# Mutating a minibinder against Pseudomonas AMP nucleosidase

The target was AMP nucleosidase from Pseudomonas, possibly just one domain of it.

Target sequence: MNNFSVGILGGSALGTNQLFCHAAINLAKELSKLDCEIICCGGATGLIGEFITHHNNTQNIHAYILNQELKSTSSLIKNVNFCTNTSHRKSQILEKSDLIIALPGGLGTFDELFSFIAAQKIGEHTKPIILLNIAKFYNPLISIFENLVTAGFLKKQHLARVNPITSVDGVAEITLDILKSTIENKK

Starting binder: MSERERRRRRIRLRVEIAKFWIEVFGPDNPELARALDRLAERNPDSPGVLRAIARFLEAFLSR

Structure prediction before any mutation:
Amino acid sequence: MNNFSVGILGGSALGTNQLFCHAAINLAKELSKLDCEIICCGGATGLIGEFITHHNNTQNIHAYILNQELKSTSSLIKNVNFCTNTSHRKSQILEKSDLIIALPGGLGTFDELFSFIAAQKIGEHTKPIILLNIAKFYNPLISIFENLVTAGFLKKQHLARVNPITSVDGVAEITLDILKSTIENKK
Amino acid sequence: MSERERRRRRIRLRVEIAKFWIEVFGPDNPELARALDRLAERNPDSPGVLRAIARFLEAFLSR
């Protein structure tokens, strides 16, 4: 499959665990093996900045930013798109991505994840999400989902396109496999 | 890397994802994880094994 896009979510800070930074760097190397477009917020700092710096094909990276973020956007990115507010940016990242991969991150990353999963639950899209559960970073989020299912506010099947993995190793291969089965299941 | 090796890596990751959700939502039934391992072991080079693992997980989550 050629000409697909991967949305990358992740913190604008590095976090405190060195494994987070290693994951961002290795994710960039893994996705550089693919002939795909990258969709992200484009920040020059944090895990997103590390990803952008280490991606071999920065001409394939498309940043979606607010006007006030221009000075904090990576200078490596040639494809910059302006959004009117954070809600518009979330919508654009989801719309432009065929699959989402989430590095560890802060409130903005979780805001995006909840928005995308909620939209999928109500049938607005079927785009798969890979959660890079580095050092069990996403276990608290999974516990929230488990609680929502136990309390009757979510069904297990609504999580079928959320794909937690513990390491970036092999992400290029699994991205292609998940995309293929997503397309085949919709038909 | 050969296509066979790429397929084995995809199988391992599909199994990892499936076992993750089985542990979250079915921790009292280790037979499900063993059934998944048997599915992957019987068909390590089959083109259909990845789809079978994905369908196994979908069926589990739909129960």
């Amino acid at each position: 499959m050629n000409n697909f896009s991967v949305g990358i979510l992740g913190g604008s800070a590095l976090g405190t665990n060195q494994l987070f930074c290693h994951a961002a760097i290795n994710l960039a190397k893994e996705l550089s093996k693919l002939d795909c477009e990258i969709i992200c917020c484009g920040g020059a700092t944090g895990l997103i900045g590390e990803f952008i710096t280490h991606h071999n094909n920065t001409q394939n990276i498309h940043a979606y930013i607010l006007n006030q973020e221009l000075k904090s956007t990576s200078s490596l990115i040639k494809n910059v798109n302006f959004c009117t507010n954070t809600s518009h940016r979330k919508s654009q990242i989801l719309e432009k991505s065929d699959l989402i991969i989430a590095l560890p991150g802060g409130l903005g990353t979780f805001d995006e994840l909840f928005s995308f999963i909620a939209a999928q639950k109500i049938g607005e899209h079927t785009k798969p999400i890979i959660l890079l559960n580095i050092a069990k970073f996403y276990n608290p989020l999974i516990s929230i989902f488990e609680n929502l299912v136990t309390a009757g506010f979510l069904k297990k099947q609504h999580l079928a396109r959320v794909n937690p993995i513990t390491s970036v190793d092999g992400v290029a291969e699994i991205t292609l496999d998940i995309l293929k089965s997503t397309i085949e299941n919709k038909k | 890397m050969s296509e066979r090796e790429r397929r084995r890596r995809r199988i391992r990751l599909r199994v990892e994802i499936a076992k993750f959700w089985i542990e979250v939502f079915g921790p009292d039934n280790p037979e499900l994880a063993r059934a998944l391992d048997r599915l992957a072991e019987r068909n390590p080079d089959s083109p259909g094994v990845l789809r079978a693992i994905a369908r196994f997980l979908e069926a589990f989550l739909s129960r």

All structures and binding outcomes here were computed, and none was checked by experiment.

## Step 1

The binder received R9->L and A54->R. R9 had formed a salt bridge with target D169 but sat near the like-charged target K33, while A54 had no steady contact.

The predicted consequence was stronger binding, so this became the incumbent. L9 packed against target G170 and E173, R54 reached target S181, and binder R10 gained a salt bridge to E173. Relieved repulsion or added packing may have helped, but neither mutation was tested alone.

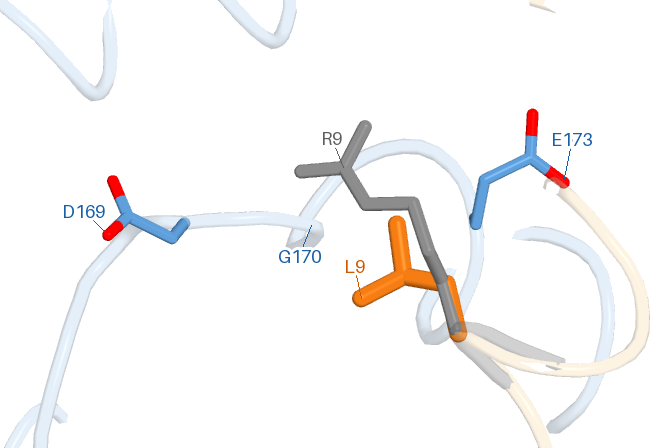
R9->L near target D169, G170 and E173, with the old side chain gray, the new one orange and the target's residues blue. Dashes in these pictures mark polar contacts in a single prediction; the description keeps to bonds found in a majority of the models.

## Step 2

Next came R6->A, R14->H, F25->D and R63->E. R6 had rested on target E173, and R14 had engaged target I174, D177, I178 and S181. F25 had covered target E146, V149, K156 and L159, and R63 had a backbone hydrogen bond to K156.

Together these probably impaired binding severely. No reliable binding arrangement emerged. Losing R14's salt bridge and putting a carboxylate on a largely greasy patch were both plausible causes.

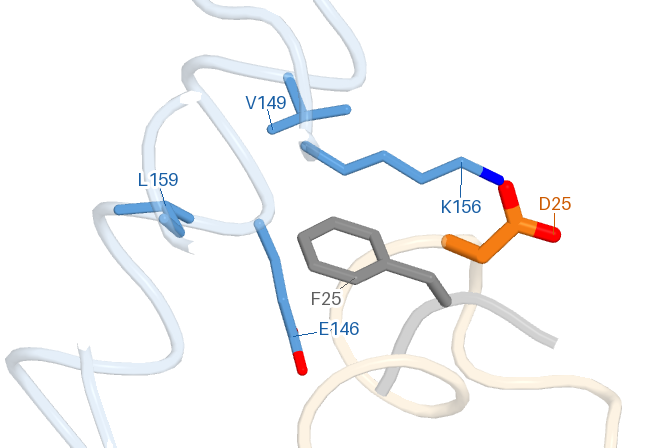
F25->D beside target E146, V149, K156 and L159.

## Step 3

This step combined I17->Q, V24->I, R54->M and L61->R. On the target, I17 had touched N163, P164 and I165; V24, I142 and E146; R54, S181; and L61, K156, Q157 and A160.

The binder's predicted engagement was greatly impaired. It shifted position: Q17 hydrogen-bonded to target N163, I24 moved onto target F145, E146 and V149, M54 lost contact, and R61 had only a backbone bond to target K156. Polar replacements at 17 and 61 may have cost important nonpolar packing.

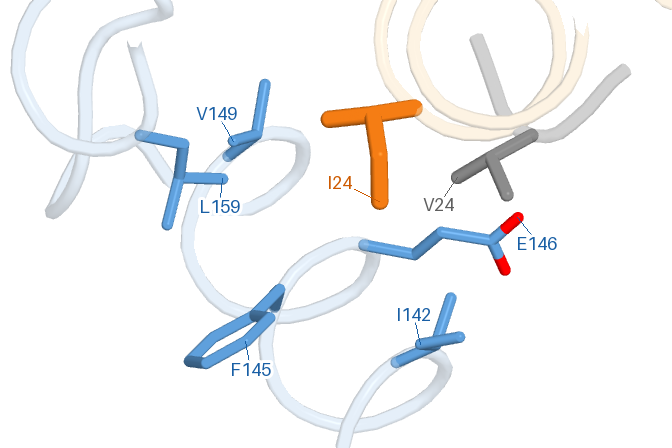
V24->I among target I142, F145, E146, V149 and L159.

## Step 4

The mutations were L9->V, G26->A, S62->A and R63->Q. L9 had lain against target G170 and E173, G26 had no steady contact, S62 had grazed target Q157, and R63 had its backbone bond to target K156.

The result was a tighter predicted binder than the incumbent, and all four were carried forward. V9 kept the same partners, while A26, A62 and Q63 touched little or nothing. Elsewhere, binder M1 reached target E173, R10 added a salt bridge to target D177, and R14 bonded to D177's backbone. The first helix may have seated better, though no single mutation could be credited.

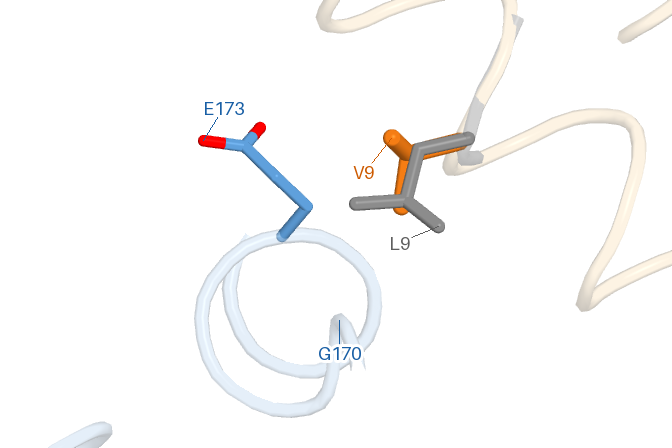
L9->V next to target G170 and E173.

## Step 5

R6->F and R54->Q replaced one arginine that salt-bridged target E173 and another that leaned on target S181.

With these, the binder was expected to bind less tightly. F6 still packed on E173 but could not pair with its charge, Q54 hardly reached S181, and binder R14 lost its bond to the backbone of target D177. Removing positive charge near this acidic surface likely hurt.

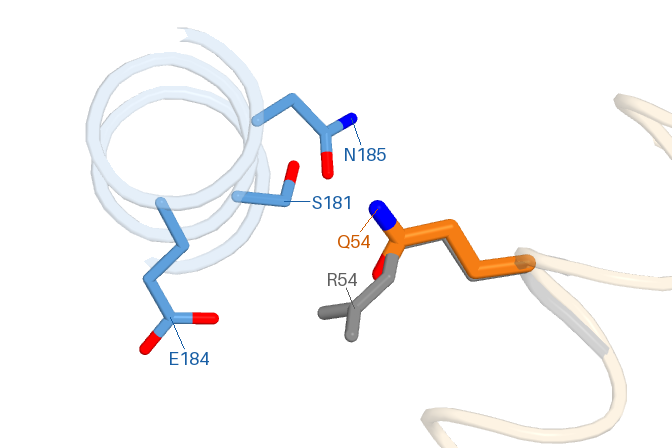
R54->Q near target S181, E184 and N185.

## Step 6

Here the binder took R6->N, R14->Y, F25->Q and R54->I. The three arginines had engaged the target around E173, D177 and S181, and F25 had covered the patch around target V149 and L159.

The modelled consequence was much weaker binding, with no trustworthy placement on the target. As in step 2, salt bridges and an aromatic contact were removed together, so either loss could have been responsible.

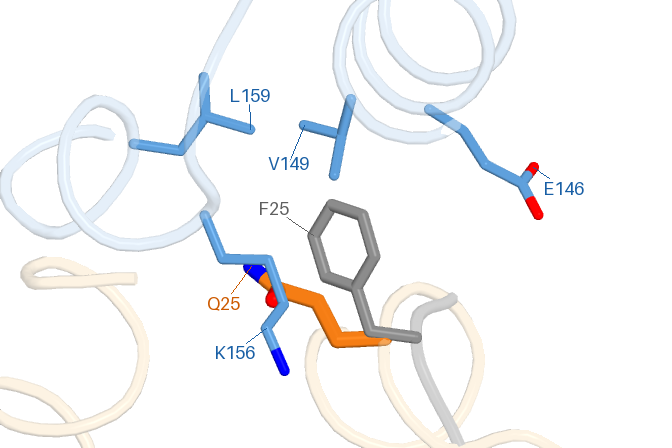
F25->Q, laid onto the earlier design's pose, with target E146, V149, K156 and L159.

## Step 7

This set was R12->Q, L13->E, I17->P and A62->M. R12 had paired with target D169, L13 had packed against target G170 and I174, I17 had sat on target N163 through I165, and A62 had brushed target Q157.

These mutations probably damaged binding badly, and the complex could not be modelled with confidence. Proline tends to break helices, and glutamate at 13 would have faced nonpolar surface with acids nearby.

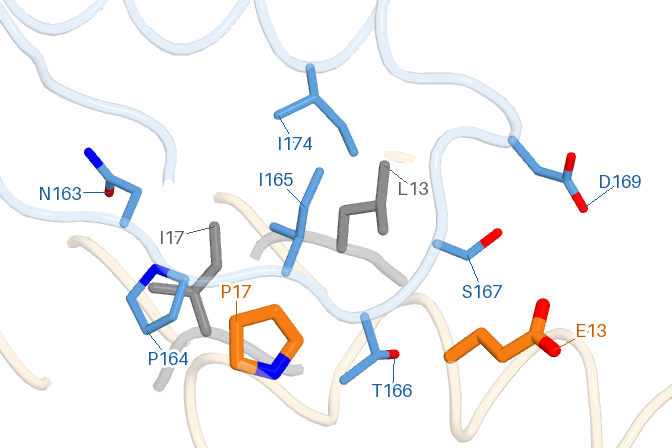
I17->P and L13->E along target N163 through S167, D169 and I174.

## Step 8

R14->Y, F25->N, L50->N and F60->Y went in together. R14 had bound target I174, D177 and S181, and F25 the patch around target V149. L50 and F60 had only skimmed target D177 and K156, respectively.

Predicted engagement was heavily impaired, with no convincing docked structure. Every variant that changed both R14 and F25 ended this way, suggesting that at least one was critical.

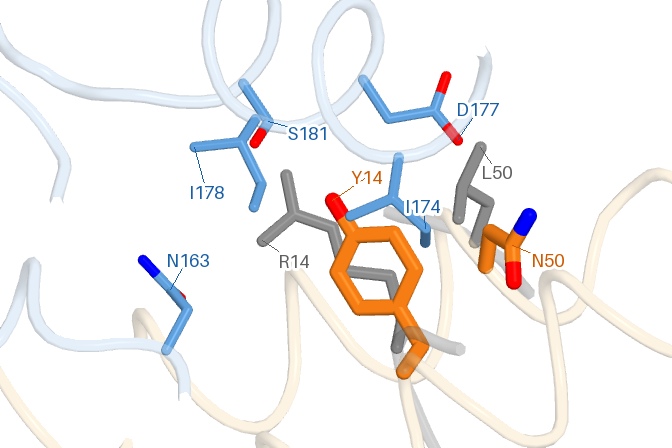
R14->Y and L50->N near target N163, I174, D177, I178 and S181.

## Step 9

The mutations were R10->E, W21->Q, A33->L and Q63->R. R10 had bridged target E173 and D177. W21 had nestled among target I142, L159, V162 and P164, hydrogen-bonding to V162's backbone. Binder A33 had no steady contact, and Q63 had grazed target K156.

This was a far looser predicted binder than the incumbent, and it found no dependable pose. Charge reversal beside two acids and loss of the large indole ring were the likeliest reasons.

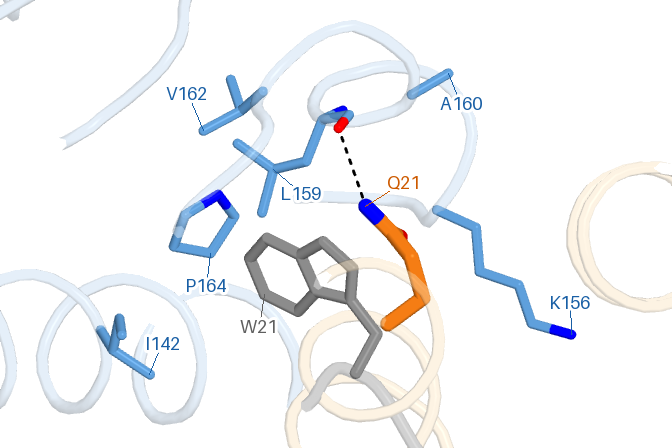
W21->Q among target I142, L159, V162 and P164.

## Step 10

L13->M changed a residue lying on target G170 and I174, and A18->R changed one without steady target contact.

The binder was expected to bind far less tightly. M13 kept both partners and added target I165, while R18 made no lasting contact. However, binder M1 left target E173, and R10 and R14 each lost an interaction with target D177. The helix may have been nudged, but the contacts did not fully explain so large a drop.

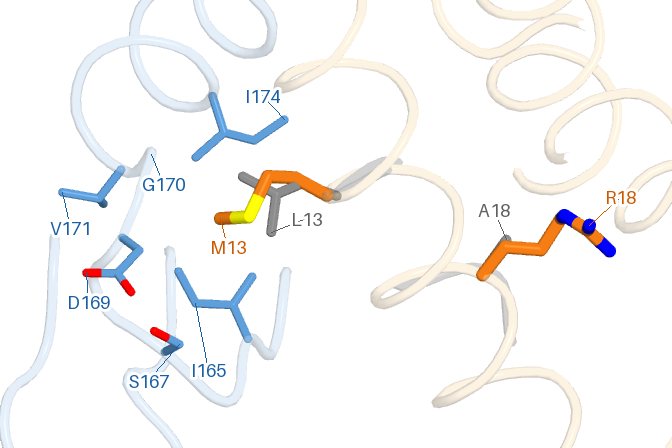
L13->M and A18->R near target I165, D169, G170 and I174.

## Step 11

This step tried R12->W, E16->K, V24->F and L50->H. R12 had paired with target D169, and E16 had packed on target I165 and T166, hydrogen-bonding to T166's side chain and backbone. V24 had touched target I142 and E146, and L50 had skimmed target D177.

The computed consequence was sharply weakened binding. W12 barely met D169, K16 lost contact, and F24 lay on target I142 and S143. H50's new hydrogen bond to D177 apparently could not offset the lost polar interactions.

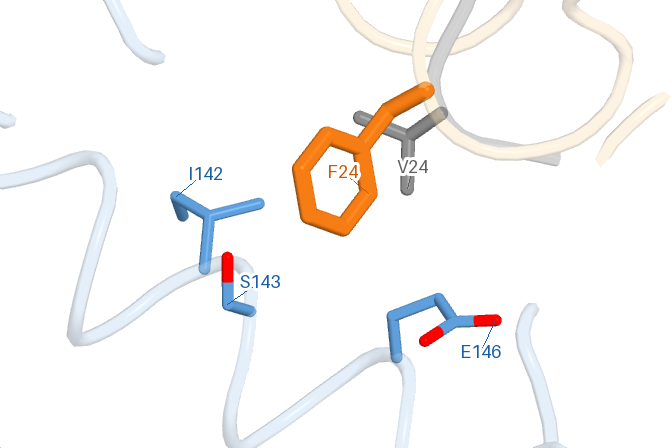
V24->F beside target I142, S143 and E146.

## Step 12

Next were E16->R, F20->L, R54->K and E58->D. On the target, E16 had bonded to T166, F20 had covered I142 and P164, R54 had touched S181, and E58 had hydrogen-bonded to N185.

The combination probably impaired binding. L20 and K54 kept their partners, but R16 lost contact, the shorter D58 no longer reached N185, and binder W21 left I142. Like lysine, arginine at 16 could not accept hydrogen bonds from T166, which may have contributed.

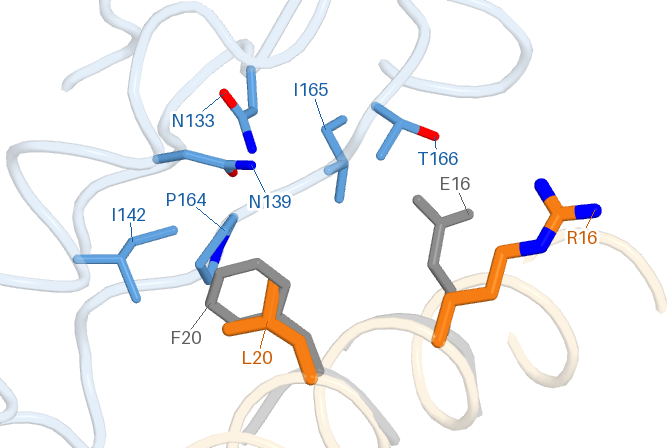
F20->L and E16->R near target I142, P164, I165 and T166.

## Step 13

The binder took V9->L, R10->E, L50->I and F60->Y. V9 had packed against target G170 and E173, and R10 had bridged target E173 and D177. L50 and F60 had only marginal contacts.

Its modelled engagement was strongly impaired. L9, I50 and Y60 touched what their predecessors had, but E10 put a negative charge close to D177. Since leucine at 9 had been tolerated in step 1, the charge reversal was the main suspect.

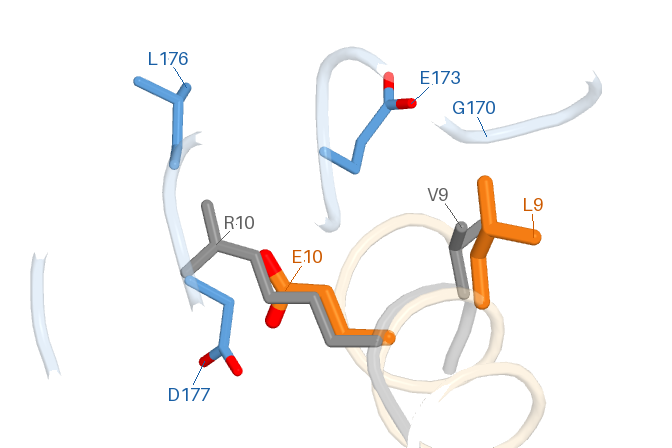
R10->E and V9->L facing target G170, E173, L176 and D177.

## Step 14

M1->V and F20->D altered residues that had rested on target E173 and on target I142 and P164, respectively.

The result was a looser predicted binder than the incumbent. V1 lost contact, D20 kept only P164, and binder W21 again lost I142. Both replacements of F20 coincided with that loss, hinting that its ring supported W21.

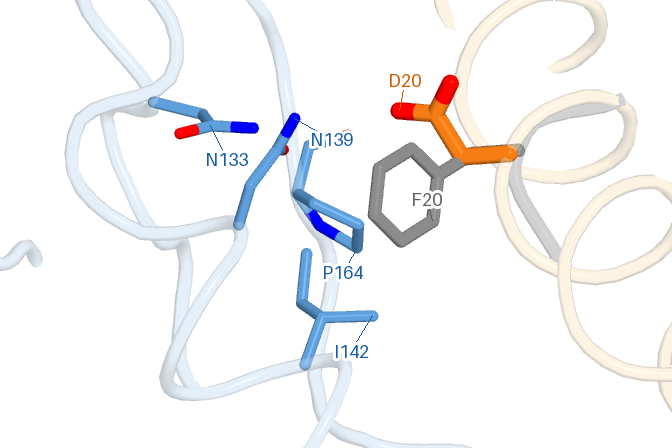
F20->D near target N133, N139, I142 and P164.

## Step 15

The mutations were R10->A, R12->D, L61->Q and A62->T. R10 and R12 had salt-bridged target E173, D177 and D169. L61 had packed on target K156 and A160, with a backbone bond to target Q157, which A62 had brushed.

The binder was expected to bind less tightly. Q61 and T62 preserved the old contacts, whereas A10 merely touched D177 and D12 had no steady partner. The missing salt bridges were the likely cost.

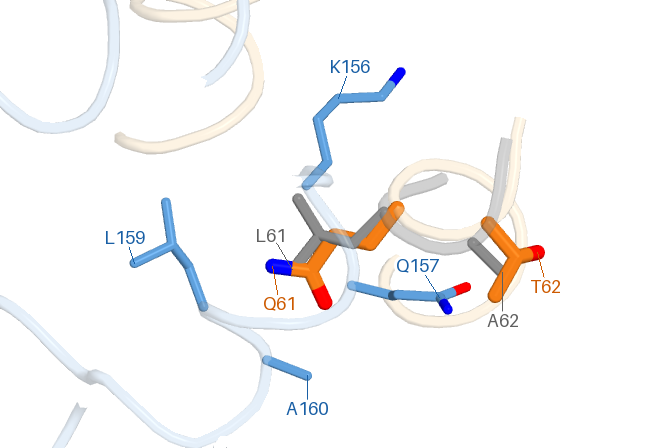
L61->Q and A62->T beside target K156, Q157, L159 and A160.

## Step 16

This set was I17->M, L50->Y, E58->N and L61->Y. On the target, I17 had covered N163 through I165, L50 had skimmed D177, E58 had bonded to N185, and L61 had met K156, Q157 and A160.

The predicted consequence was much weaker binding. M17 traded target P164 for I174 and I178, both tyrosines packed against the target, and N58 lost contact. Binder M1, V9 and E16 also lost packing, so the added bulk may have disturbed the first helix's fit.

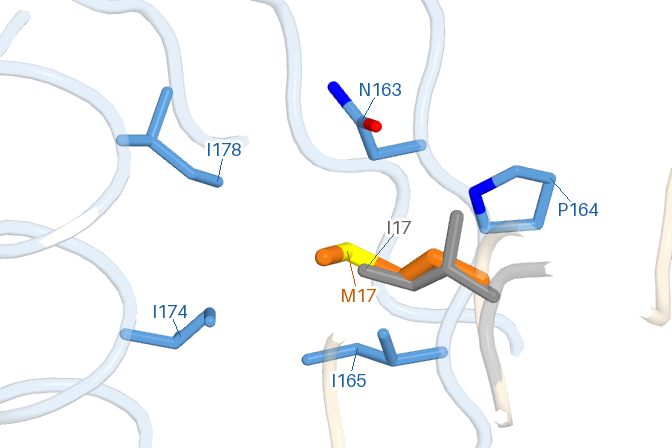
I17->M among target N163, P164, I165, I174 and I178.

## Step 17

R10->Y and E16->L replaced the residues that had bridged target E173 and D177 and bonded to target T166.

The pair probably impaired binding greatly. Y10 packed on both acids without salt bridges, L16 lost contact, and binder R6, V9 and R14 each lost an interaction. Hydrophobic bulk seemed a poor substitute for matched polar groups.

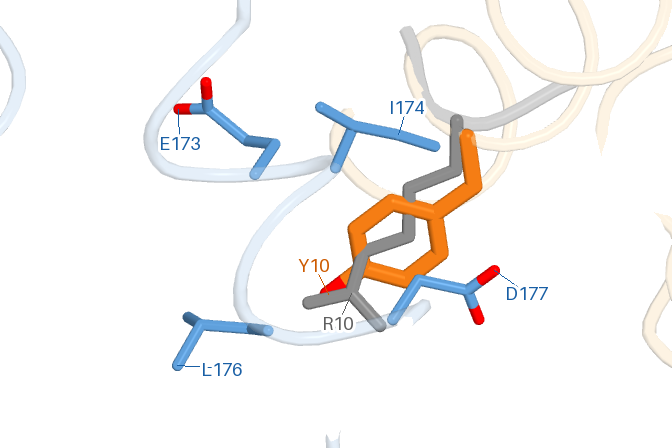
R10->Y facing target E173, I174, L176 and D177.

## The best design and what the target wants

The step 4 design finished best, with a confidently modelled interface and far better predicted binding than the start. It carried R9->V, G26->A, A54->R, S62->A and R63->Q.

Final binder: MSERERRRVRIRLRVEIAKFWIEVFAPDNPELARALDRLAERNPDSPGVLRAIRRFLEAFLAQ

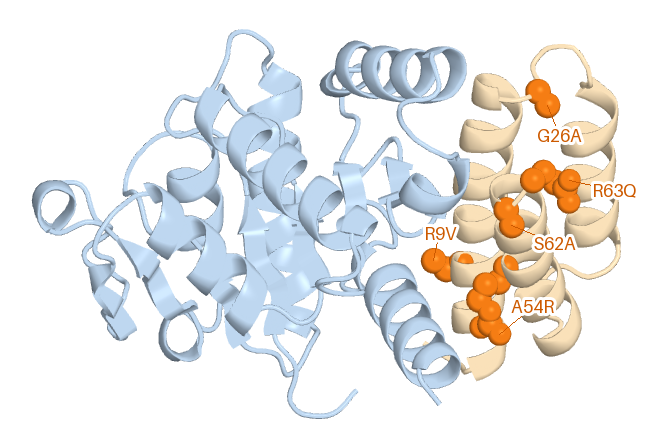
The final complex, with the target pale blue, the binder pale orange and side chains that differ from the start as orange spheres.

Because mutations always came in groups, the preferences at individual positions remained inferences. The predictions favored a first helix with arginines at 6, 10, 12 and 14 facing target D169, E173 and D177, and glutamate at 16 accepting hydrogen bonds from target T166.

They also favored compact aliphatic residues at binder positions 9, 13 and 17, against target G170, I174 and P164. Binder F20, W21, V24 and F25 covered the nonpolar surface around target I142, V149, L159 and P164. On the third helix, R54, E58 and L61 added contacts with target S181, N185 and A160.

The predictions argued against acids facing the target's acidic stretch, polar replacements for the aromatics, proline within the first helix, and extra bulk that gained local contacts while established ones were lost.